# Design review: a minibinder against Treponema FliJ

The starting design was a helical minibinder of 93 residues, modelled against a helical face of the flagellar protein FliJ from Treponema. All structures and binding effects described here were computed, and none was measured.

Target sequence: MKRFCFSLERVRRLRAFRVRELEVELSKVLAEYGSIDTQIRSIAGEYRARMQDVAPKRGAVFSAASVSAVQDQIDVLQLRREQLLHKQAHLSFTLEQLRERYAHARRAHEALLMLEEKEKTRWREQRLRAEDRACDDLVSARVPGAPSKH

Starting binder sequence: MTYSERQLAKSRKKLVKFAKKELKKTKNPDLKKLFKEVIKIPADAGVEDYEEILKKAKEILKKGKDIEIVKELNVAAKIAYLWAEIVKEEKEQ

Folding the sequences together gives this model.
């Protein structure tokens, strides 16, 4: 009796590898997306603080140089926010594509795992029937004087 | 107009310009229909309007044709969508 050998073992291994490959890629892009989201939130807070620095305040003294410096900082924050939004838009598209590829690869792998289990069940049943026939043959061979096959 | 409102208007103009350019070139009937919708986006369009464009672009992308054109449309519409969200948040404050 030979060990169980799945007829599509190589295809199963390739599909498993593809799923792991996509998981790694997804993890990398999700981490980058999270980093960008954090940066955008940080800029929003910084922008709010700089806007309060130029807001009219009771008893505050404004100089042209001070107002100009704060406005320059606000301009830099807005430029950085714009750059991050463009990068976020590109990453959103990449994530959508990767999620679709991952879902497809997972379904293909799971279908092959189901087929493997069906083949393994059939193999076990055939092994049990072969063992039952071997046992019956031994009982029949114990009968004294029975003609043997040649 | 606030800075965010100017950026939204700019991104809408870029999206509409892209749609007009590609409408003349495309032979894909699904894209032709969507570009015609994009060209008609009003200046006061909001988050929901851009979200609908993104949804329709996603359905076209699933068909696997004209992937690079659909990518450019998706990115342009997403940028407008993101600015529309910021404008909405600023008005609610």
């Amino acid at each position: 009796m030979k060990r169980f050998c799945f007829s599509l073992e190589r295809v199963r291994r390739l599909r498993a590898f593809r799923v792991r490959e996509l998981e790694v890629e997804l993890s990398k892009v999700l981490a980058e997306y999270g980093s960008i989201d954090t940066q955008i939130r940080s800029i929003a807070g910084e922008y709010r603080a700089r806007m309060q620095d130029v807001a009219p305040k009771r008893g505050a003294v404004f100089s042209a140089a001070s107002v100009s410096a704060v406005q320059d900082q606000i301009d830099v924050l807005q430029l950085r926010r714009e750059q991050l939004l463009h990068k976020q838009a590109h990453l959103s598209f990449t994530l959508e594509q990767l999620r679709e590829r991952y879902a497809h690869a997972r379904r293909a792998h799971e279908a092959l795992l189901m087929l493997e289990e069906k083949e393994k069940t059939r193999w076990r049943e055939q092994r049990l029937r072969a063992e039952d026939r071997a046992c019956d043959d031994l009982v029949s061979a114990r009968v004294p004087g029975a003609p043997s096959k040649h | 107009m606030t800075y965010s409102e100017r950026q939204l208007a700019k991104s809408r103009k870029k999206l509409v310009k892209f749609a007009k350019k590609e409408l003349k070139k495309t032979k894909n009937p699904d894209l032709k229909k969507l570009f015609k919708e994009v060209i008609k986006i009003p200046a006061d369009a909001g988050v929901e309007d851009y979200e609908e464009i993104l949804k329709k672009a996603k359905e076209i992308l699933k068909k696997g044709k004209d992937i690079e054109i659909v990518k450019e449309l998706n990115v342009a519409a997403k940028i407008a969508y993101l600015w529309a969200e910021i404008v909405k948040e600023e008005k609610e404050q």

Binder helix 4 supplied most of the interface. Its Lys71 and Asn74 rested on target Phe93, Val75 on target His90, Lys78 on target Ala89, and Ile79 on target His86 and Ala89. Further along, binder Leu82, Trp83 and Ile86 gathered around target Leu85, with Trp83 also reaching target Glu82 and Ile86 target Arg81.

From binder helix 3, Lys58 formed a salt bridge with target Glu96, and Leu61 lay against target Phe93 and Gln97. Tyr3, in binder helix 1, met target Gln78. Each round introduced replacements into the parent sequence, meaning the best design up to that point.

## Round 1: p.Leu61Phe/p.Glu90Gln

In the p.Leu61Phe/p.Glu90Gln variant, predicted recognition of the target was far poorer than in the parent sequence. Binder Leu61 had sat against target Phe93 and Gln97, while binder Glu90, in helix 4, had only grazed target Arg81. The variant could not be placed reliably, and the effects of added bulk and lost charge could not be separated.

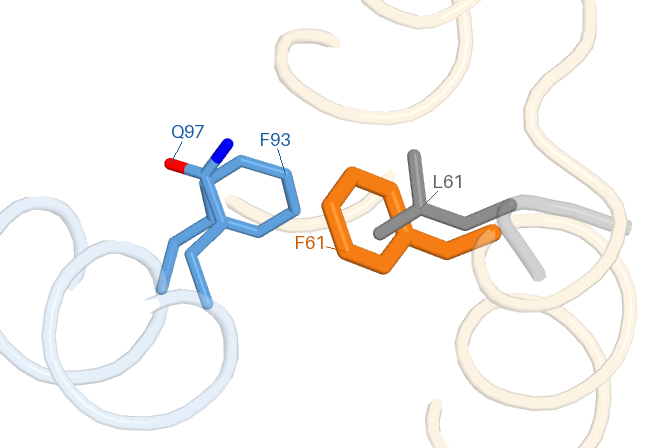
Binder p.Leu61Phe beside target Phe93 and Gln97, with the old side chain gray, the new one orange and target residues blue. These views use one predicted model apiece and draw its polar contacts as dashes; the text counts only contacts that most of the models share.

## Round 2: p.Lys78Tyr

The predicted consequence of p.Lys78Tyr was weakened binding. Binder Lys78 had leaned on target Ala89, but no dependable arrangement emerged with tyrosine, so the contacts offered no explanation.

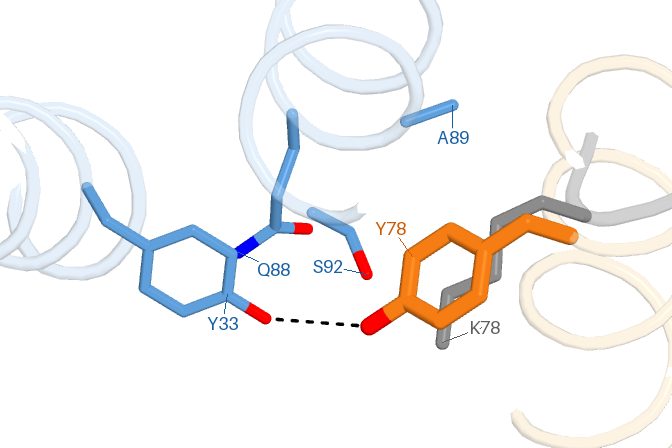
Binder p.Lys78Tyr with target Tyr33, Gln88, Ala89 and Ser92.

## Round 3: p.Leu61Phe/p.Lys78Asn

Taken as a pair, p.Leu61Phe/p.Lys78Asn appeared to strongly disfavor binding in the model. It enlarged the side chain facing target Phe93 and shortened the one facing target Ala89. The binder's position became uncertain, and either change could have been responsible.

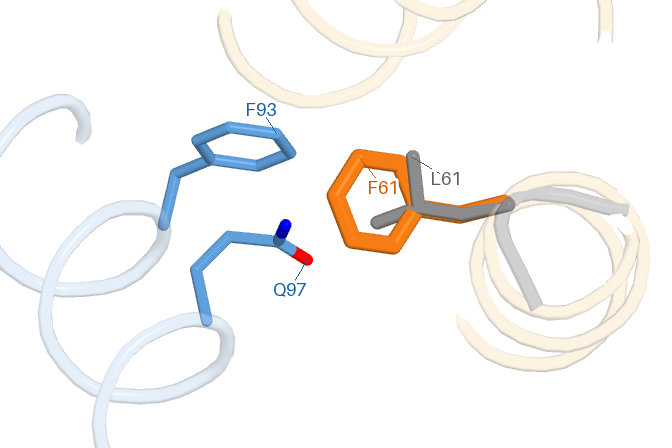
Binder p.Leu61Phe near target Phe93 and Gln97, with the variant overlaid on the parent's pose.

## Round 4: p.Lys78Glu

Relative to the parent sequence, p.Lys78Glu was predicted to disfavor complex formation heavily. A shorter, acidic side chain replaced the lysine over target Ala89, and no credible complex resulted. Reduced reach or reversed charge may have mattered.

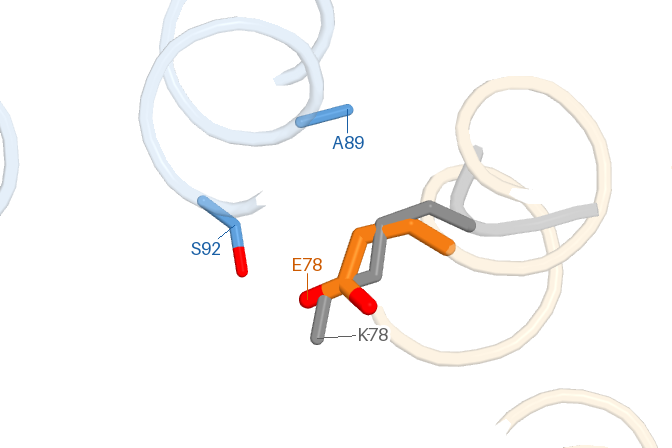
Binder p.Lys78Glu with target Ala89 and Ser92.

## Round 5: p.Lys71Gln

The computed effect of p.Lys71Gln on binding was strongly negative. Binder Lys71 had lain against target Phe93, and an aromatic ring can accommodate both lysine's hydrocarbon stem and its positive charge. Glutamine, shorter and neutral, perhaps suited the ring less, although its own contacts were unresolved.

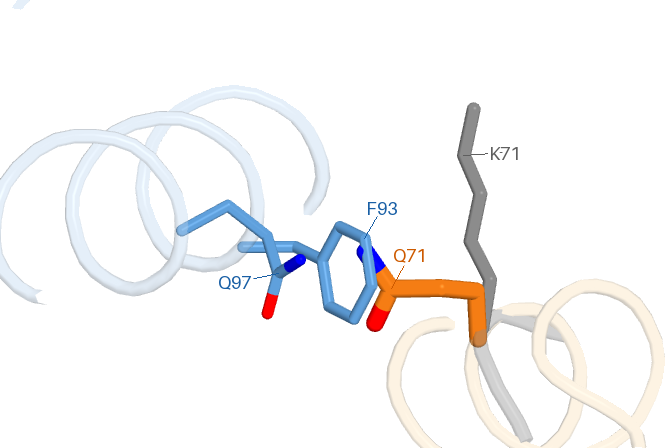
Binder p.Lys71Gln near target Phe93 and Gln97, superimposed on the parent's pose.

## Round 6: p.Lys62Tyr/p.Val75Trp

The p.Lys62Tyr/p.Val75Trp variant was expected to bind far less tightly than the parent sequence. Binder Lys62, in helix 3, had just brushed target Glu100, and binder Val75 had abutted target His90. Tryptophan may have crowded the middle of the interface, but it was not tried alone, and the variant had no trustworthy placement.

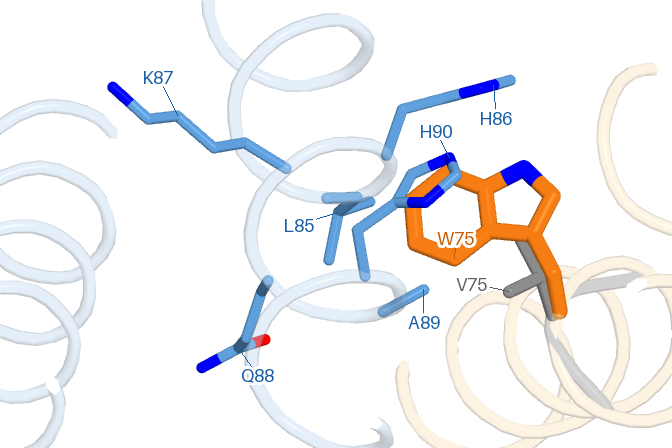
Binder p.Val75Trp against target Leu85 through His90, overlaid on the parent's pose.

## Round 7: p.Leu82Ile

In the p.Leu82Ile variant, modelled recognition of the target was much poorer than in the parent sequence. Binder Leu82 had made hydrophobic contact with target Leu85, whereas isoleucine left the docking uncertain. The two side chains differ in branching rather than size, which suggested sensitivity to shape.

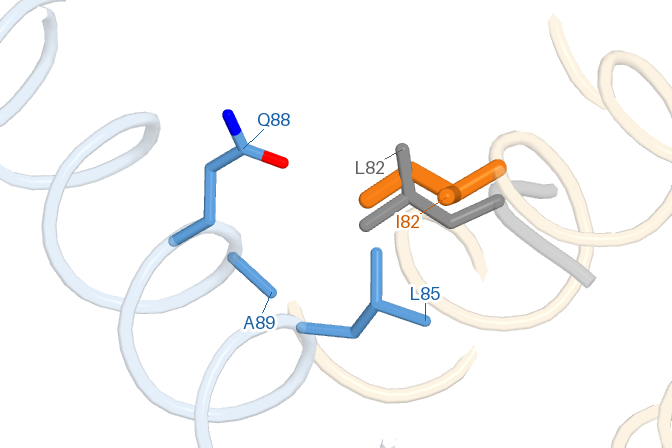
Binder p.Leu82Ile with target Leu85, Gln88 and Ala89.

## Round 8: p.Tyr3Phe/p.Leu61Ala

The computed consequence of p.Tyr3Phe/p.Leu61Ala was roughly preserved binding. Binder Phe3 still met target Gln78 without the hydroxyl, while Ala61 gave up the contacts with target Phe93 and Gln97. A new salt bridge from binder Lys10 to target Glu82 may have compensated. The pair was not carried forward.

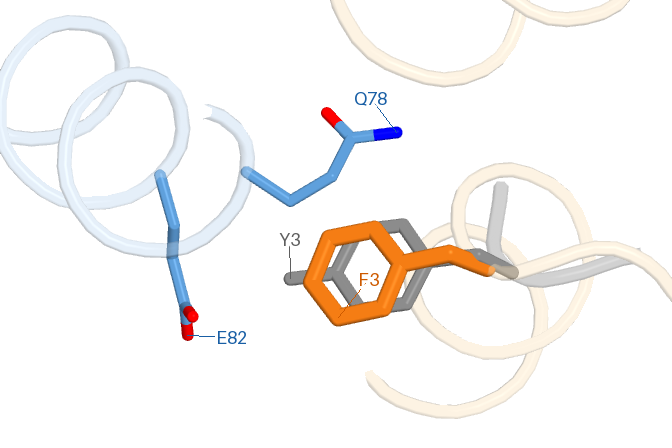
Binder p.Tyr3Phe with target Gln78 and Glu82.

## Round 9: p.Glu90Trp

Taken on its own, p.Glu90Trp appeared to disfavor predicted binding sharply. Binder Glu90 had made only glancing contact with target Arg81, yet with tryptophan the complex was poorly defined. Opposite charges attract without close packing, so the acid may have contributed more than that contact implied.

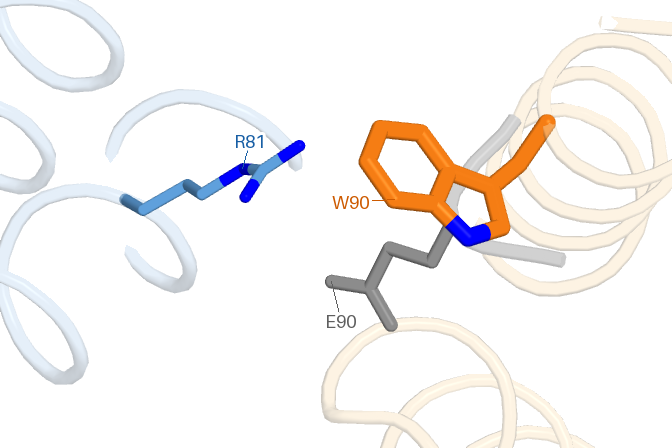
Binder p.Glu90Trp with target Arg81.

## Round 10: p.Lys10Arg/p.Lys62Asn

Relative to the parent sequence, p.Lys10Arg/p.Lys62Asn seemed to disfavor complex formation in the model. Binder Lys10, in helix 1, had lacked a stable partner, and binder Lys62 had been at the fringe of target Glu100. Removing the latter lysine's charge was a possible cause, but no reliable structure supported that reading.

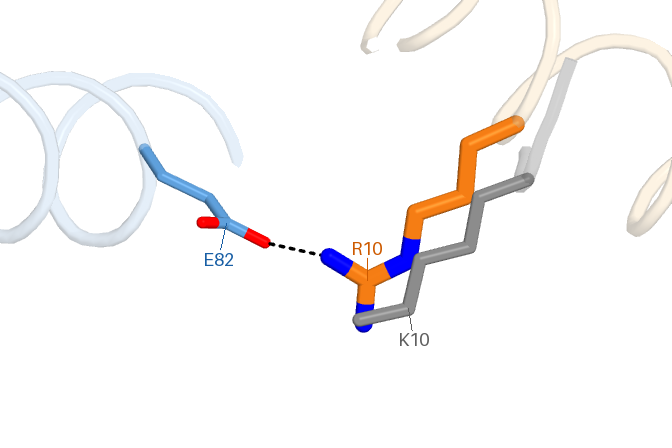
Binder p.Lys10Arg with target Glu82.

## Round 11: p.Asn74Lys

The predicted effect of p.Asn74Lys on binding was severely negative. The compact, neutral binder Asn74 had touched target Phe93, and the lysine variant found no convincing position. Another positive charge between binder Lys71 and Lys78 may have been unfavorable.

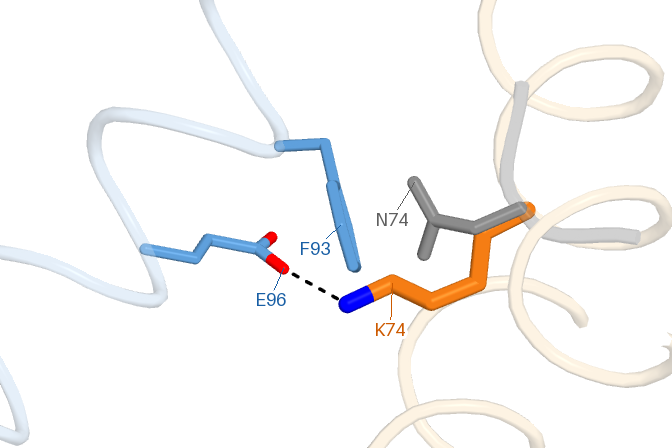
Binder p.Asn74Lys with target Phe93 and Glu96.

## Round 12: p.Glu90Ala

Taken alone, p.Glu90Ala was expected to make binding far weaker than in the parent sequence. Alanine removed the acid near target Arg81 and left the binding geometry unclear. Small and large neutral side chains had now both fared badly here, pointing to lost charge more than crowding.

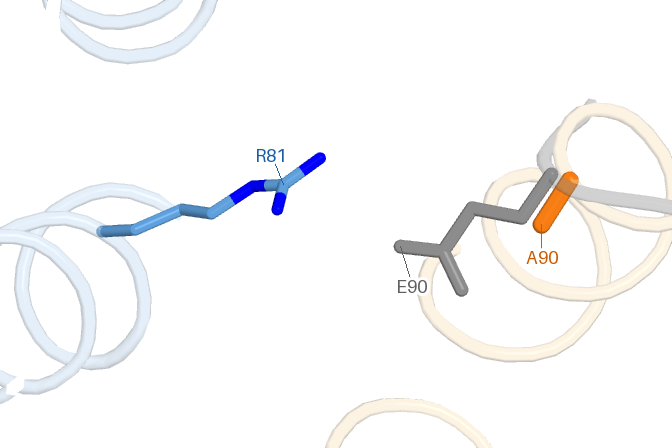
Binder p.Glu90Ala near target Arg81, superimposed on the parent's pose.

## Round 13: p.Leu61Phe/p.Leu82Ile

In the p.Leu61Phe/p.Leu82Ile variant, computed recognition was far poorer than in the parent sequence. The binder leucines facing target Phe93 and Leu85 were both altered, and no new contacts could be assigned. Because p.Leu82Ile had been very costly alone, the phenylalanine's share remained unknown.

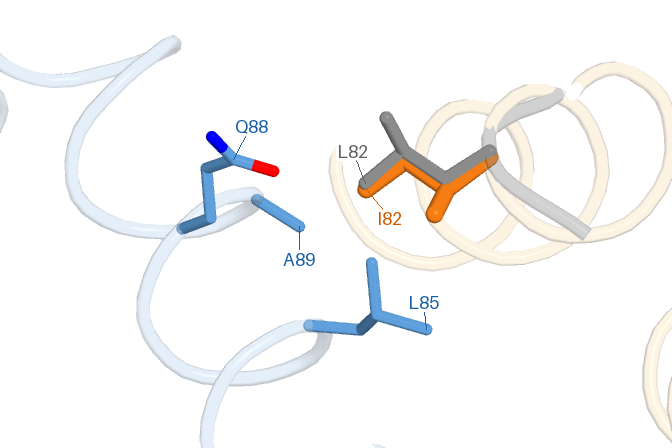
Binder p.Leu82Ile near target Leu85, Gln88 and Ala89, overlaid on the parent's pose.

## Round 14: p.Lys58Arg

The predicted consequence of p.Lys58Arg was greatly strengthened binding. Binder Arg58 kept the salt bridge to target Glu96, and its broad guanidinium group may have paired better with the carboxylate. Binder Lys62 settled against target Glu100, while binder Leu61 left target Gln97 and binder Ile86 left target Arg81. This variant became the parent sequence.

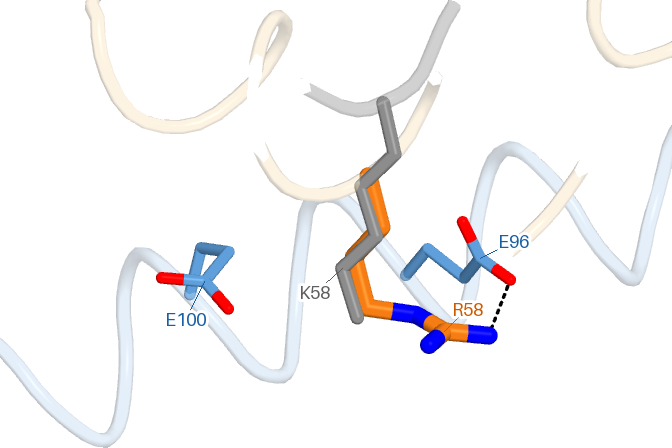
Binder p.Lys58Arg with target Glu96 and Glu100.

## Round 15: p.Leu61Lys/p.Lys71Glu

Taken together, p.Leu61Lys/p.Lys71Glu appeared to disfavor modelled binding strongly. Both original side chains had bordered target Phe93, and the variant could not be docked with confidence. Trading a hydrophobic neighbor for a charged one and placing an acid by the ring were both plausible liabilities.

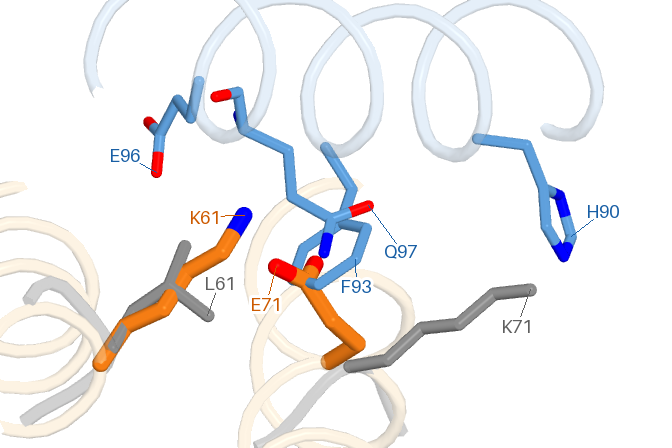
Binder p.Leu61Lys/p.Lys71Glu near target His90, Phe93, Glu96 and Gln97, overlaid on the parent's pose.

## Round 16: p.Leu82Lys

Relative to the parent sequence, p.Leu82Lys was predicted to disfavor complex formation greatly. Binder Lys82 retained leucine's contact with target Leu85, and binder Lys78 gained a hydrogen bond to target Ser92. These contacts did not explain the loss.

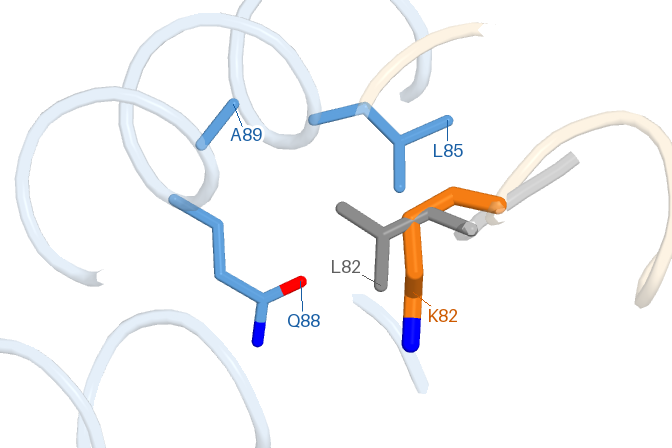
Binder p.Leu82Lys with target Leu85, Gln88 and Ala89.

## Round 17: p.Lys78Tyr/p.Leu82Lys

The computed effect of p.Lys78Tyr/p.Leu82Lys on binding was positive. In the parent sequence, Lys78 had rested on target Ala89 and Ser92. Tyr78 kept those contacts, extended over target Gln88 and hydrogen-bonded to target Tyr33 and Gln88. Binder Lys82 stayed on target Leu85. Elsewhere, binder Leu61 reached target Glu96 and Gln97, and binder Trp83 lost target Glu82.

Comparison with round 16 credited the tyrosine when Lys82 was present. Yet tyrosine had been unfavorable in round 2, so its benefit probably depended on binder Arg58, Lys82 or both. Both replacements entered the parent sequence.

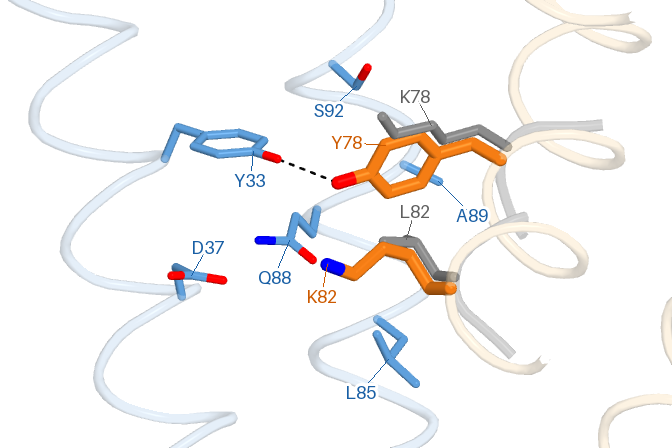
Binder p.Lys78Tyr/p.Leu82Lys with target Tyr33, Asp37, Leu85, Gln88, Ala89 and Ser92.

## Round 18: p.Asn74Trp

The p.Asn74Trp variant was expected to bind more tightly than the parent sequence. Where binder Asn74 had met only target Phe93, Trp74 also covered target Glu96 and hydrogen-bonded to target Ser92. Binder Ile67 joined the group around target Phe93. The indole's broad face and hydrogen-bond donor plausibly suited this mixed aromatic and polar patch, and the replacement was kept.

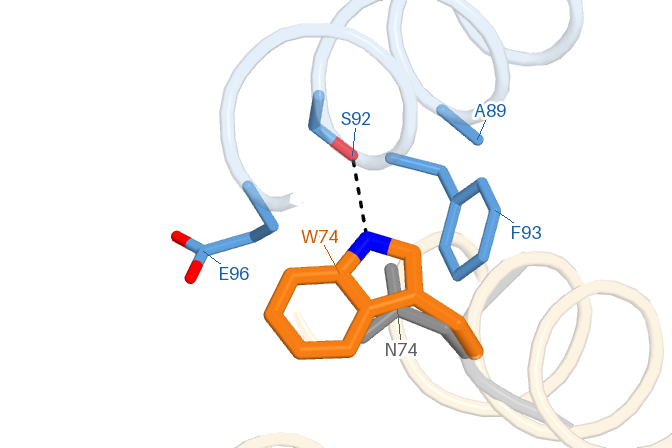
Binder p.Asn74Trp with target Ala89, Ser92, Phe93 and Glu96.

## The resulting design

The best design carried p.Lys58Arg/p.Asn74Trp/p.Lys78Tyr/p.Leu82Lys. Its predicted binding was far better than that of the starting design, and its interface was modelled with confidence.

Final binder sequence: MTYSERQLAKSRKKLVKFAKKELKKTKNPDLKKLFKEVIKIPADAGVEDYEEILKKAREILKKGKDIEIVKELWVAAYIAYKWAEIVKEEKEQ

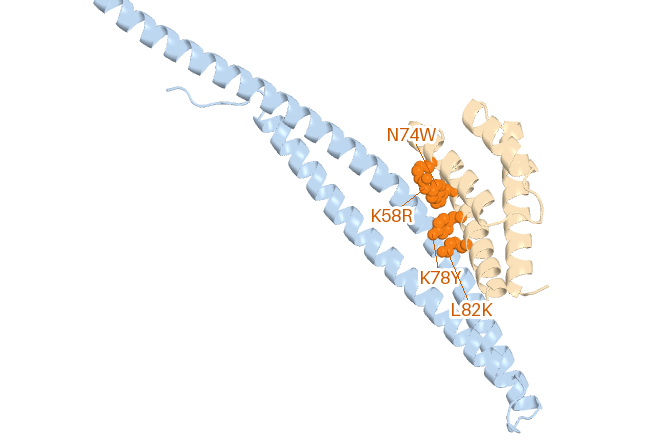
The whole final complex, with the target pale blue, the binder pale orange and the side chains that differ from the start as orange spheres.

## What the target wants from a binder

The predictions favored a helix running along target Arg81 to Glu96, with aromatic side chains able to hydrogen-bond at its center: binder Trp74 by target Ser92 and Phe93, and binder Tyr78 reaching target Tyr33. Tyr78 and Lys82 were favorable only together, in a binder carrying Arg58, so they are best treated as a set.

Nonpolar packing filled out the modelled interface. Binder Leu61, Ile67 and Lys71 surrounded target Phe93, binder Val75 and Ile79 covered target His86, Ala89 and His90, and binder Trp83 lay on target Arg81 and Leu85. At one end, the predictions favored basic side chains, with binder Arg58 and Lys62 bridging to target Glu96 and Glu100. At the other, binder Tyr3 met target Gln78 and Glu82, and keeping binder Glu90 was preferred.

The predictions argued against neutralizing binder Glu90, and against glutamine at binder position 71, lysine at 74, glutamate at 78 or isoleucine at 82. Phenylalanine at 61 and tryptophan at 75 also warranted caution, although each appeared only in unfavorable pairs and was never tested alone.